Side-chain swaps in a nanobody designed against an ETS domain-containing protein

The target is an ETS domain-containing protein from Protostomia.

Target sequence: IDVNISLWQFLLELLMSETRKDLLDWTDAKGEFKLIKAEEVAKLWGIRKNKPKMNYDKLSRALRYYYDRNIMKKVPGKKFSYQFVN

Starting nanobody (VHH), numbered sequentially along the chain: QVQLQESGGGLVQAGGSLRLSCAASGGTGTLYASGWFRQAPGKEREFVAASIASTGITYYADSVRGRFTISRDNAKNTVYLEMNSLKPEDTAVYYCAAIYEIPVPGGRTMVTMFWGQGTQVTVSS

Modelled complex:
Amino acid sequence: IDVNISLWQFLLELLMSETRKDLLDWTDAKGEFKLIKAEEVAKLWGIRKNKPKMNYDKLSRALRYYYDRNIMKKVPGKKFSYQFVN
Amino acid sequence: QVQLQESGGGLVQAGGSLRLSCAASGGTGTLYASGWFRQAPGKEREFVAASIASTGITYYADSVRGRFTISRDNAKNTVYLEMNSLKPEDTAVYYCAAIYEIPVPGGRTMVTMFWGQGTQVTVSS
């Protein structure tokens, strides 16, 4: 297991593979996606990073780091929705 | 600033083939991934196919697997979508997308997703 993968790469791999559309999927807007079952996504992320205590609260904090780095932004007014910056 | 331009769309009979092209120009940075999305009227945009630049690993939506092939010509900075055995259900506007890692001041890397304007594919019965 590659534990050096970044969170944005992990999310993108899930989105591109479409293996877990029940957990997260693209929406209508370009580059926008929704964490449909946010805690389950966090669980998968924890497994990938060998961090068994991972939860959505910690995952969402990590995503906030991406706002300042112009990787992602939170979609205003939509729960669990994020967008790759264009 | 990277710009993406799709071409190759059009009208085709069911069972036919088309090849879409997406040429990238301008900008700096390193390509991480490129891919195709589509959107039919009144429907959500859906993923079609993608490739990871460094590994060549490809991904396909179940609805197109075995009929569509994504490929890339690095010399031309162009990604292709070969579409075979087309069905009326494939009718949509097809969008090219690419993800670049762009170095910025301070030793950081920005990750940006660029989109083309779209090309119409219409498959008649």

All structures and outcomes here come from computation, so each ranking reflects a predicted interface and no affinity has been measured.

Round 1 applies M113D to the starting design, the first template. In the binder's CDR3, M113 rests against target strand residue F84 and shares a backbone hydrogen bond with target V85. The swap is expected to reduce affinity sharply and is dropped. The variant cannot be placed reliably on the target, but a short, charged aspartate is probably a poor partner for an aromatic ring.

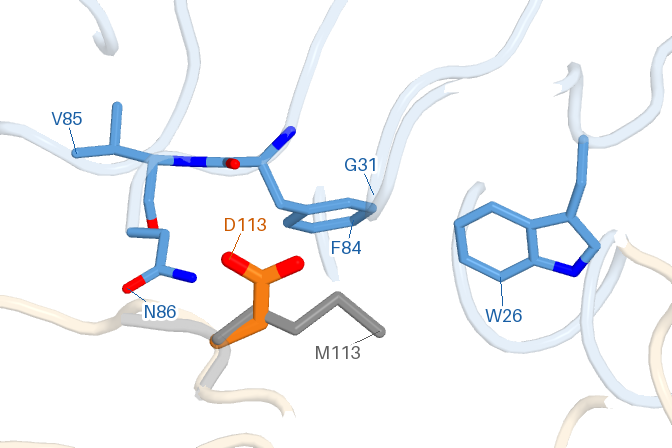
M113D overlaid on the earlier pose near target W26, F84 and V85, with the old side chain gray, the new one orange and target residues blue. Here and below, any dashes link polar atoms that lie close in one sampled model; only those that persist from model to model count as bonds in the text.

Round 2 tries M113Q, replacing the same methionine beside target F84. This variant ranks far worse than the template, and its pose is uncertain. Glutamine is neutral and about as long as methionine, which suggests that polarity itself is unwelcome here.

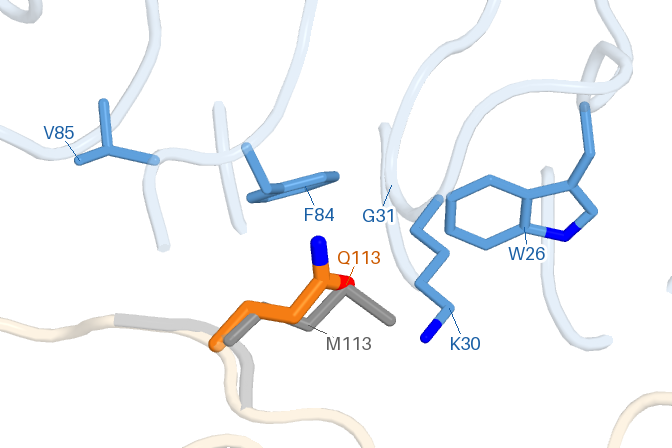
M113Q overlaid on the earlier pose near target W26, F84 and V85.

In round 3, I99L alters a CDR3 residue that lies against W8 and L12 on a target helix. The variant ranks worse and is set aside. No dependable pose emerges, though the isomers differ mainly in where they branch, so shape may matter as well as hydrophobicity.

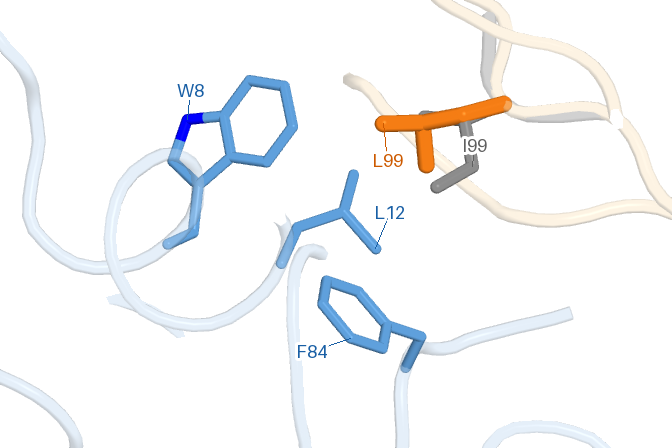
I99L overlaid on the earlier pose near target W8, L12 and F84.

Round 4 makes Y32M in CDR1, where the tyrosine covers target W8, Q9 and L12. Affinity is expected to fall, so the tyrosine stays. The binding mode is unresolved; a flexible chain plausibly covers this helical surface less well than a broad ring.

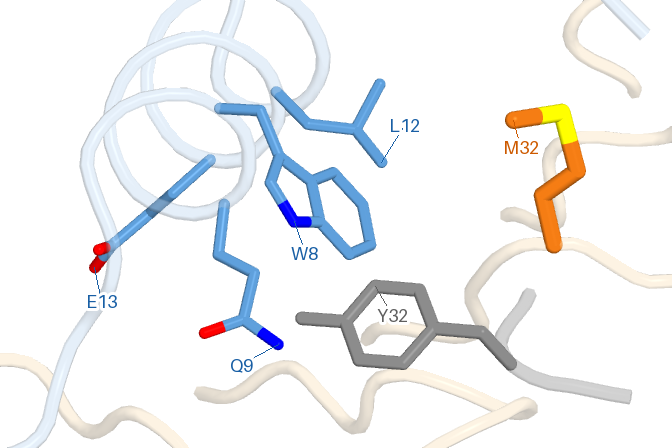
Y32M with target W8, Q9, L12 and E13.

Round 5 tests M113I, again removing the methionine that meets target F84. It ranks worse and is discarded, although the loss is smaller than with aspartate or glutamine. With the pose again unsettled, a tentative reading is that nonpolar character helps but a short, branched chain lacks methionine's reach.

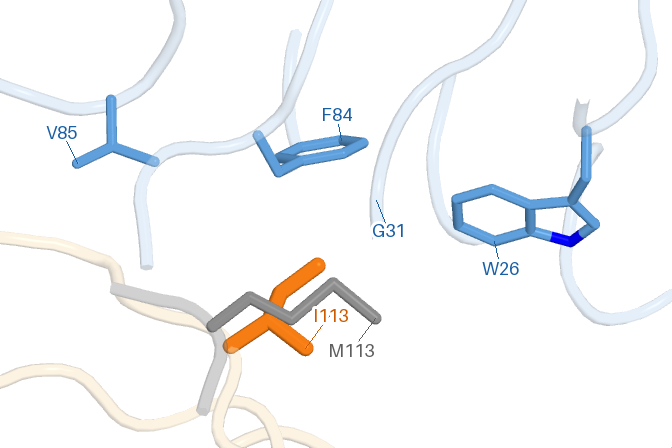
M113I with target W26, F84 and V85.

Round 6 introduces Y59M in CDR2, whose tyrosine leans on target helix residues M16 and S17. The swap is expected to reduce affinity and is not kept. Methionine may be an awkward fit here, but without a trustworthy pose the cause remains open.

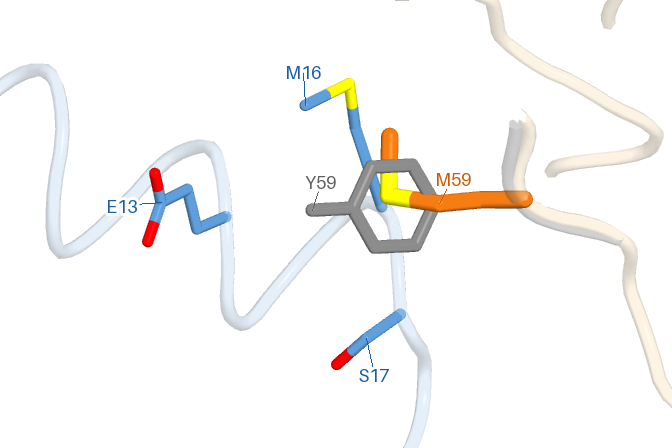
Y59M overlaid on the earlier pose near target M16 and S17.

The swap in round 7 is T112H, at a CDR3 threonine touching target loop residue N86. The ranking is essentially unchanged and the template stands. Histidine forms a hydrogen bond to target N70 in place of the N86 contact, apparently an even trade.

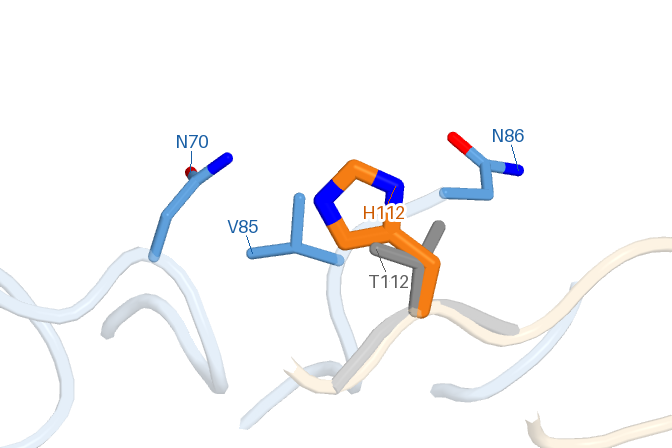
T112H with target N70, V85 and N86.

Round 8 replaces the same threonine, next to target N86, through T112I. This is expected to enhance affinity, and the variant becomes the template. Isoleucine keeps the N86 contact and adds target V85, while binder Y95 loses touch with target K30. It retains threonine's branching with more nonpolar surface, which probably suits the valine.

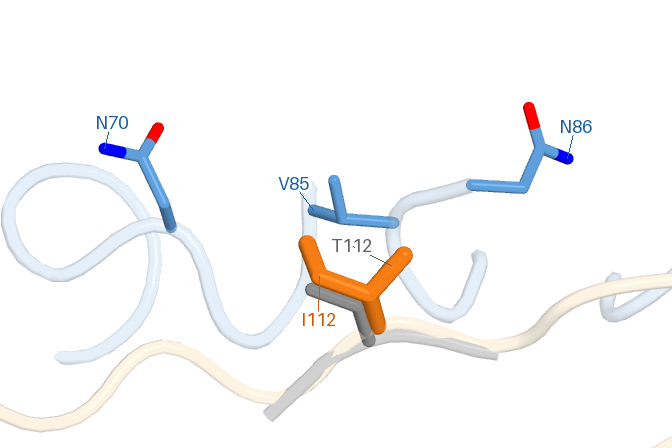
T112I with target N70, V85 and N86.

Round 9 makes M110Q in CDR3, where methionine sits against target loop residue N70. The variant ranks far worse and is dropped. Glutamine still touches N70, and binder Y32 gains a hydrogen bond to target E13. However, binder R45 loses its backbone hydrogen bond to target D28, binder I52 leaves target M16, and binder I112 leaves target V85. These scattered changes hint at a shifted pose, but the local contact does not explain the drop.

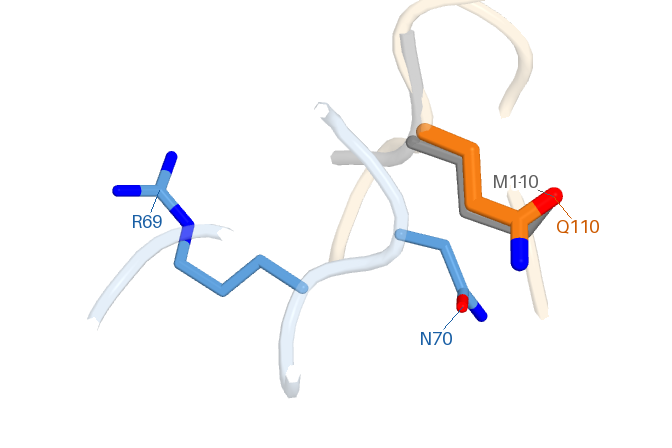
M110Q with target R69 and N70.

In round 10, Y59G removes the CDR2 ring lying on target M16 and S17. The design ranks better and takes over as the template. Glycine only grazes those residues, but binder A33 now reaches target M16 and binder F47 reaches target W26. Binder R45 trades its hydrogen bond to target D28 for a simple contact. Removing the side chain may let the surfaces settle closer, which methionine would not have allowed.

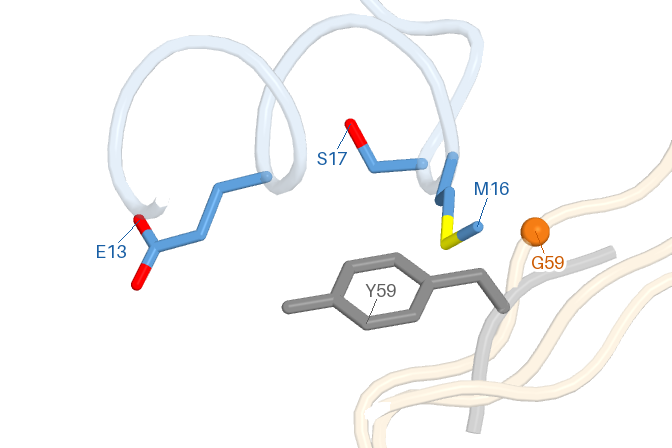
Y59G with target E13, M16 and S17.

Round 11 combines A50G+V104T. In CDR2, A50 touches target M16, while V104 in CDR3 has no stable target contact. Together the swaps are expected to enhance affinity, and both enter the template. G50 is hardly in contact with M16, T104 remains off the interface, and binder I52 gains target L12. Extra room around M16 is a plausible cause, but neither swap is tested alone, so neither can be credited.

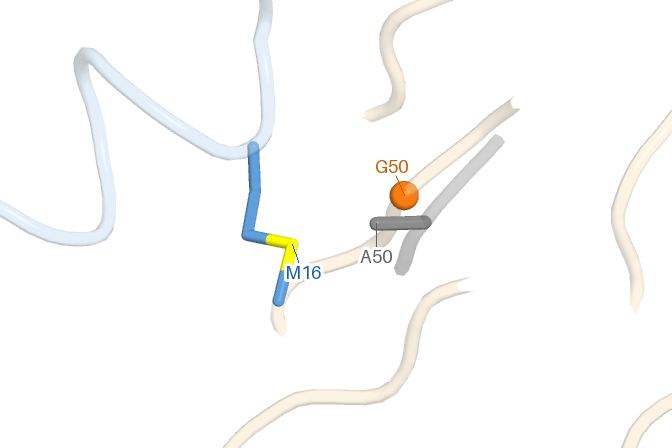
A50G with target M16.

Round 12 pairs I52N+M110E. In CDR2, I52 spans target L12, E13 and M16, whereas M110 has no lasting target contact in this template. The pair ranks worse and is not carried forward. E110 touches and hydrogen-bonds to target N70, but N52 disengages, and binder I57 loses target E13 and S17. Weaker coverage of the helix is a likely cause, though this round cannot separate the swaps.

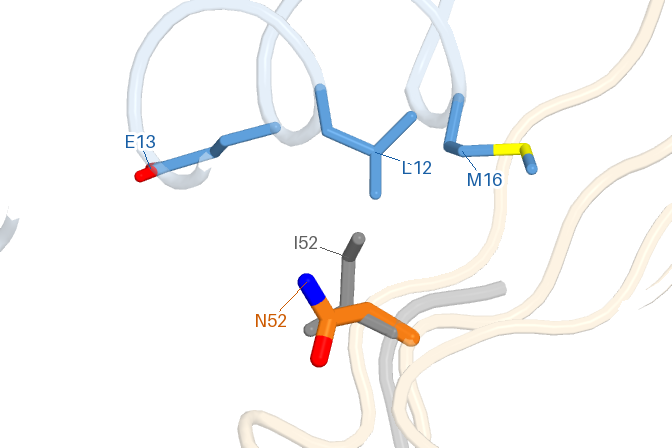
I52N, from the paired swap, with target L12, E13 and M16.

Round 13 takes I52N alone, removing the isoleucine that covers target L12, E13 and M16. Predicted affinity is reduced, so the template is retained. Asparagine again makes no persistent contact, binder I57 again leaves target E13 and S17, and binder A33 loses target M16. This swap is thus enough to cause a loss, probably because an amide cannot replace a hydrocarbon against leucine and methionine.

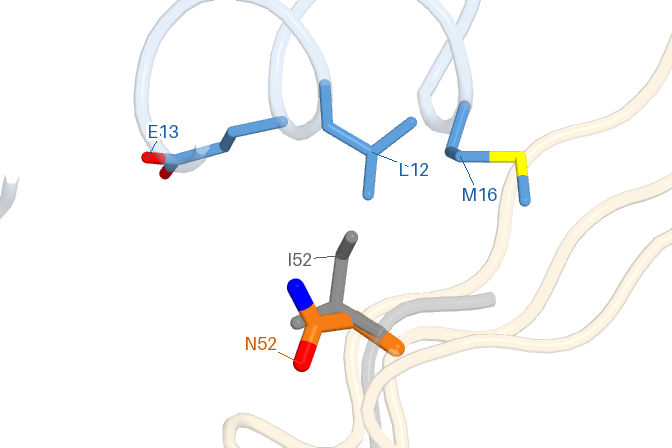
I52N with target L12, E13 and M16.

Round 14 makes G35M at a CDR1 glycine that just brushes target M16. The variant ranks level with the template and is not adopted. Methionine reaches target L12, M16 and W26, binder I99 gains target W8 and F84, and binder R45 hydrogen-bonds to the backbone of target D28. Meanwhile binder A33, I52 and I57 lose target M16, L12 and E13, respectively. The added bulk seems to redistribute packing without improving it.

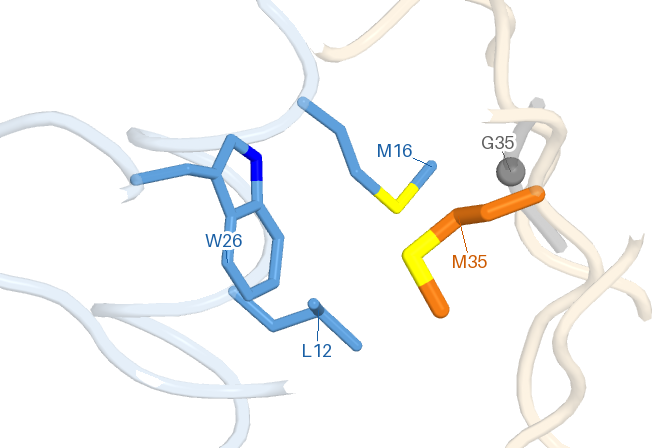
G35M with target L12, M16 and W26.

Round 15 applies G59R+I99F. In the template, G59 shares a backbone hydrogen bond with target M16, and I99 touches target L12. A large reduction in affinity is expected, and both swaps are dropped. R59 lies along target M16, S17 and E18, hydrogen-bonds to the backbone of target L15 and forms a salt bridge with target D25. F99 meets target L12, M16, W26 and F84. Binder E101, M110 and V111 also gain contacts, while binder I52 loses target L12 and binder I57 loses target E13. The many gains do not account for the result. Two larger side chains may disturb the fit along the helix, but their effects cannot be separated.

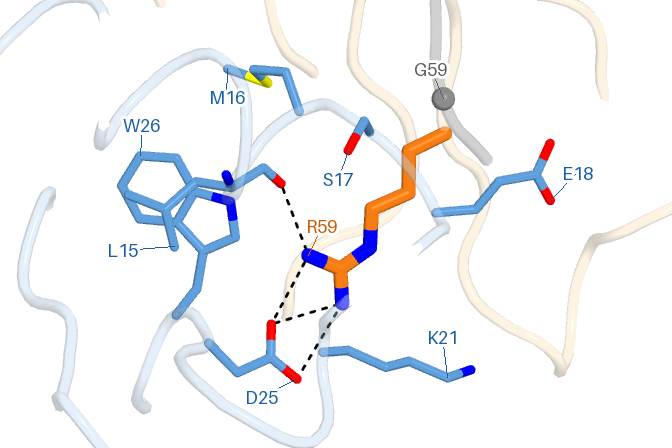
G59R, from the paired swap, with target L15, M16, S17, E18 and D25.

Round 16 tests M110E alone, at a methionine with no regular target partner in the template. No appreciable change in affinity is expected, and methionine stays. Glutamate hydrogen-bonds to target N70, perhaps gaining little because the site is exposed to water. This points to I52N as the source of the loss in round 12. It also argues against polarity alone explaining M110Q, although that swap had an earlier template.

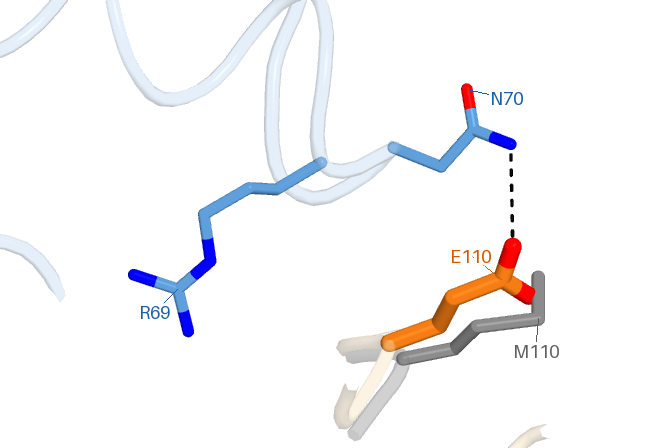
M110E with target R69 and N70.

In round 17, I57T changes a CDR2 residue that contacts target E13 and S17. The two designs rank about equally, and the template is kept. Threonine makes only a glancing contact with S17, suggesting that packing against these polar residues contributes little.

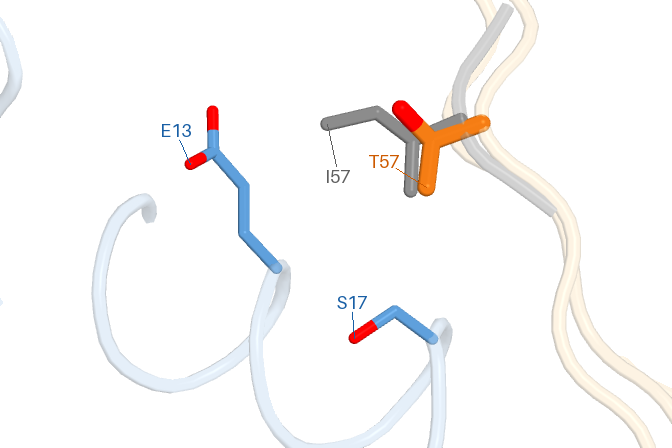
I57T with target E13 and S17.

Round 18 makes R108Y in CDR3, where arginine hydrogen-bonds to the backbone of target D68 and lies against target R69. Predicted affinity holds steady, and the swap is not adopted. Tyrosine keeps the R69 contact without the hydrogen bond. Removing a positive charge beside R69 may offset that loss.

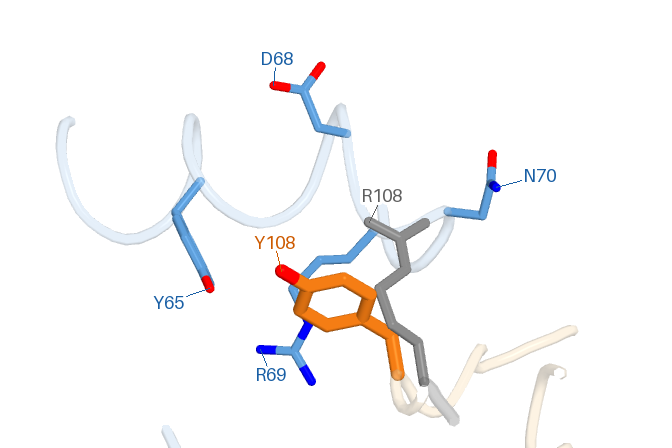
R108Y with target D68 and R69.

The best design is the template from round 11, carrying A50G+Y59G+V104T+T112I. It ranks far better than the starting nanobody, and its interface is predicted with confidence.

Final sequence: QVQLQESGGGLVQAGGSLRLSCAASGGTGTLYASGWFRQAPGKEREFVAGSIASTGITGYADSVRGRFTISRDNAKNTVYLEMNSLKPEDTAVYYCAAIYEIPTPGGRTMVIMFWGQGTQVTVSS

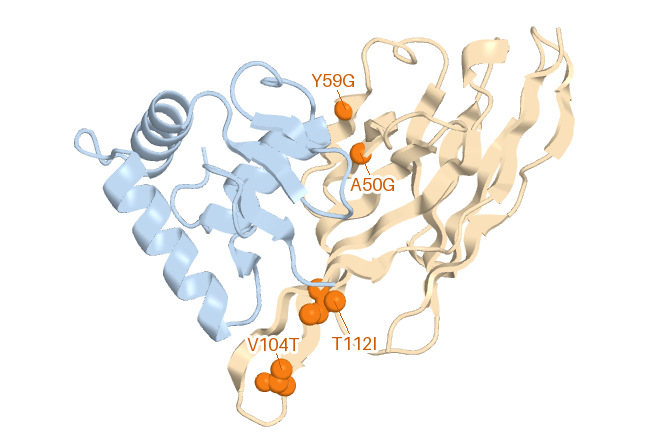
The final complex, with the target pale blue, the binder pale orange and the side chains that differ from the start as orange spheres.

For this target, the predictions favor nonpolar coverage of two regions. On the helix bearing target W8, L12 and M16, they favor an aromatic ring at binder position 32 and isoleucine at 52 and 99. Around target W26, F84 and V85, they favor methionine at binder position 113, whose backbone bonds to V85, and isoleucine at 112. Near target M16 they prefer little bulk, with glycine at binder position 59 and possibly at 50. Binder framework residues F37 and F47 also contact target W26, but their importance is untested.

The predictions disfavor polar side chains at binder positions 52 and 113, isoleucine at 113, methionine at 32 or 59, leucine at 99, glutamine at 110 and the pairing G59R+I99F. Binder positions 35, 57 and 108 each tolerate the one swap tried. Extra contacts alone are a poor guide, since neither new hydrogen bonds to target N70 nor added bulk at binder position 35 is expected to enhance affinity.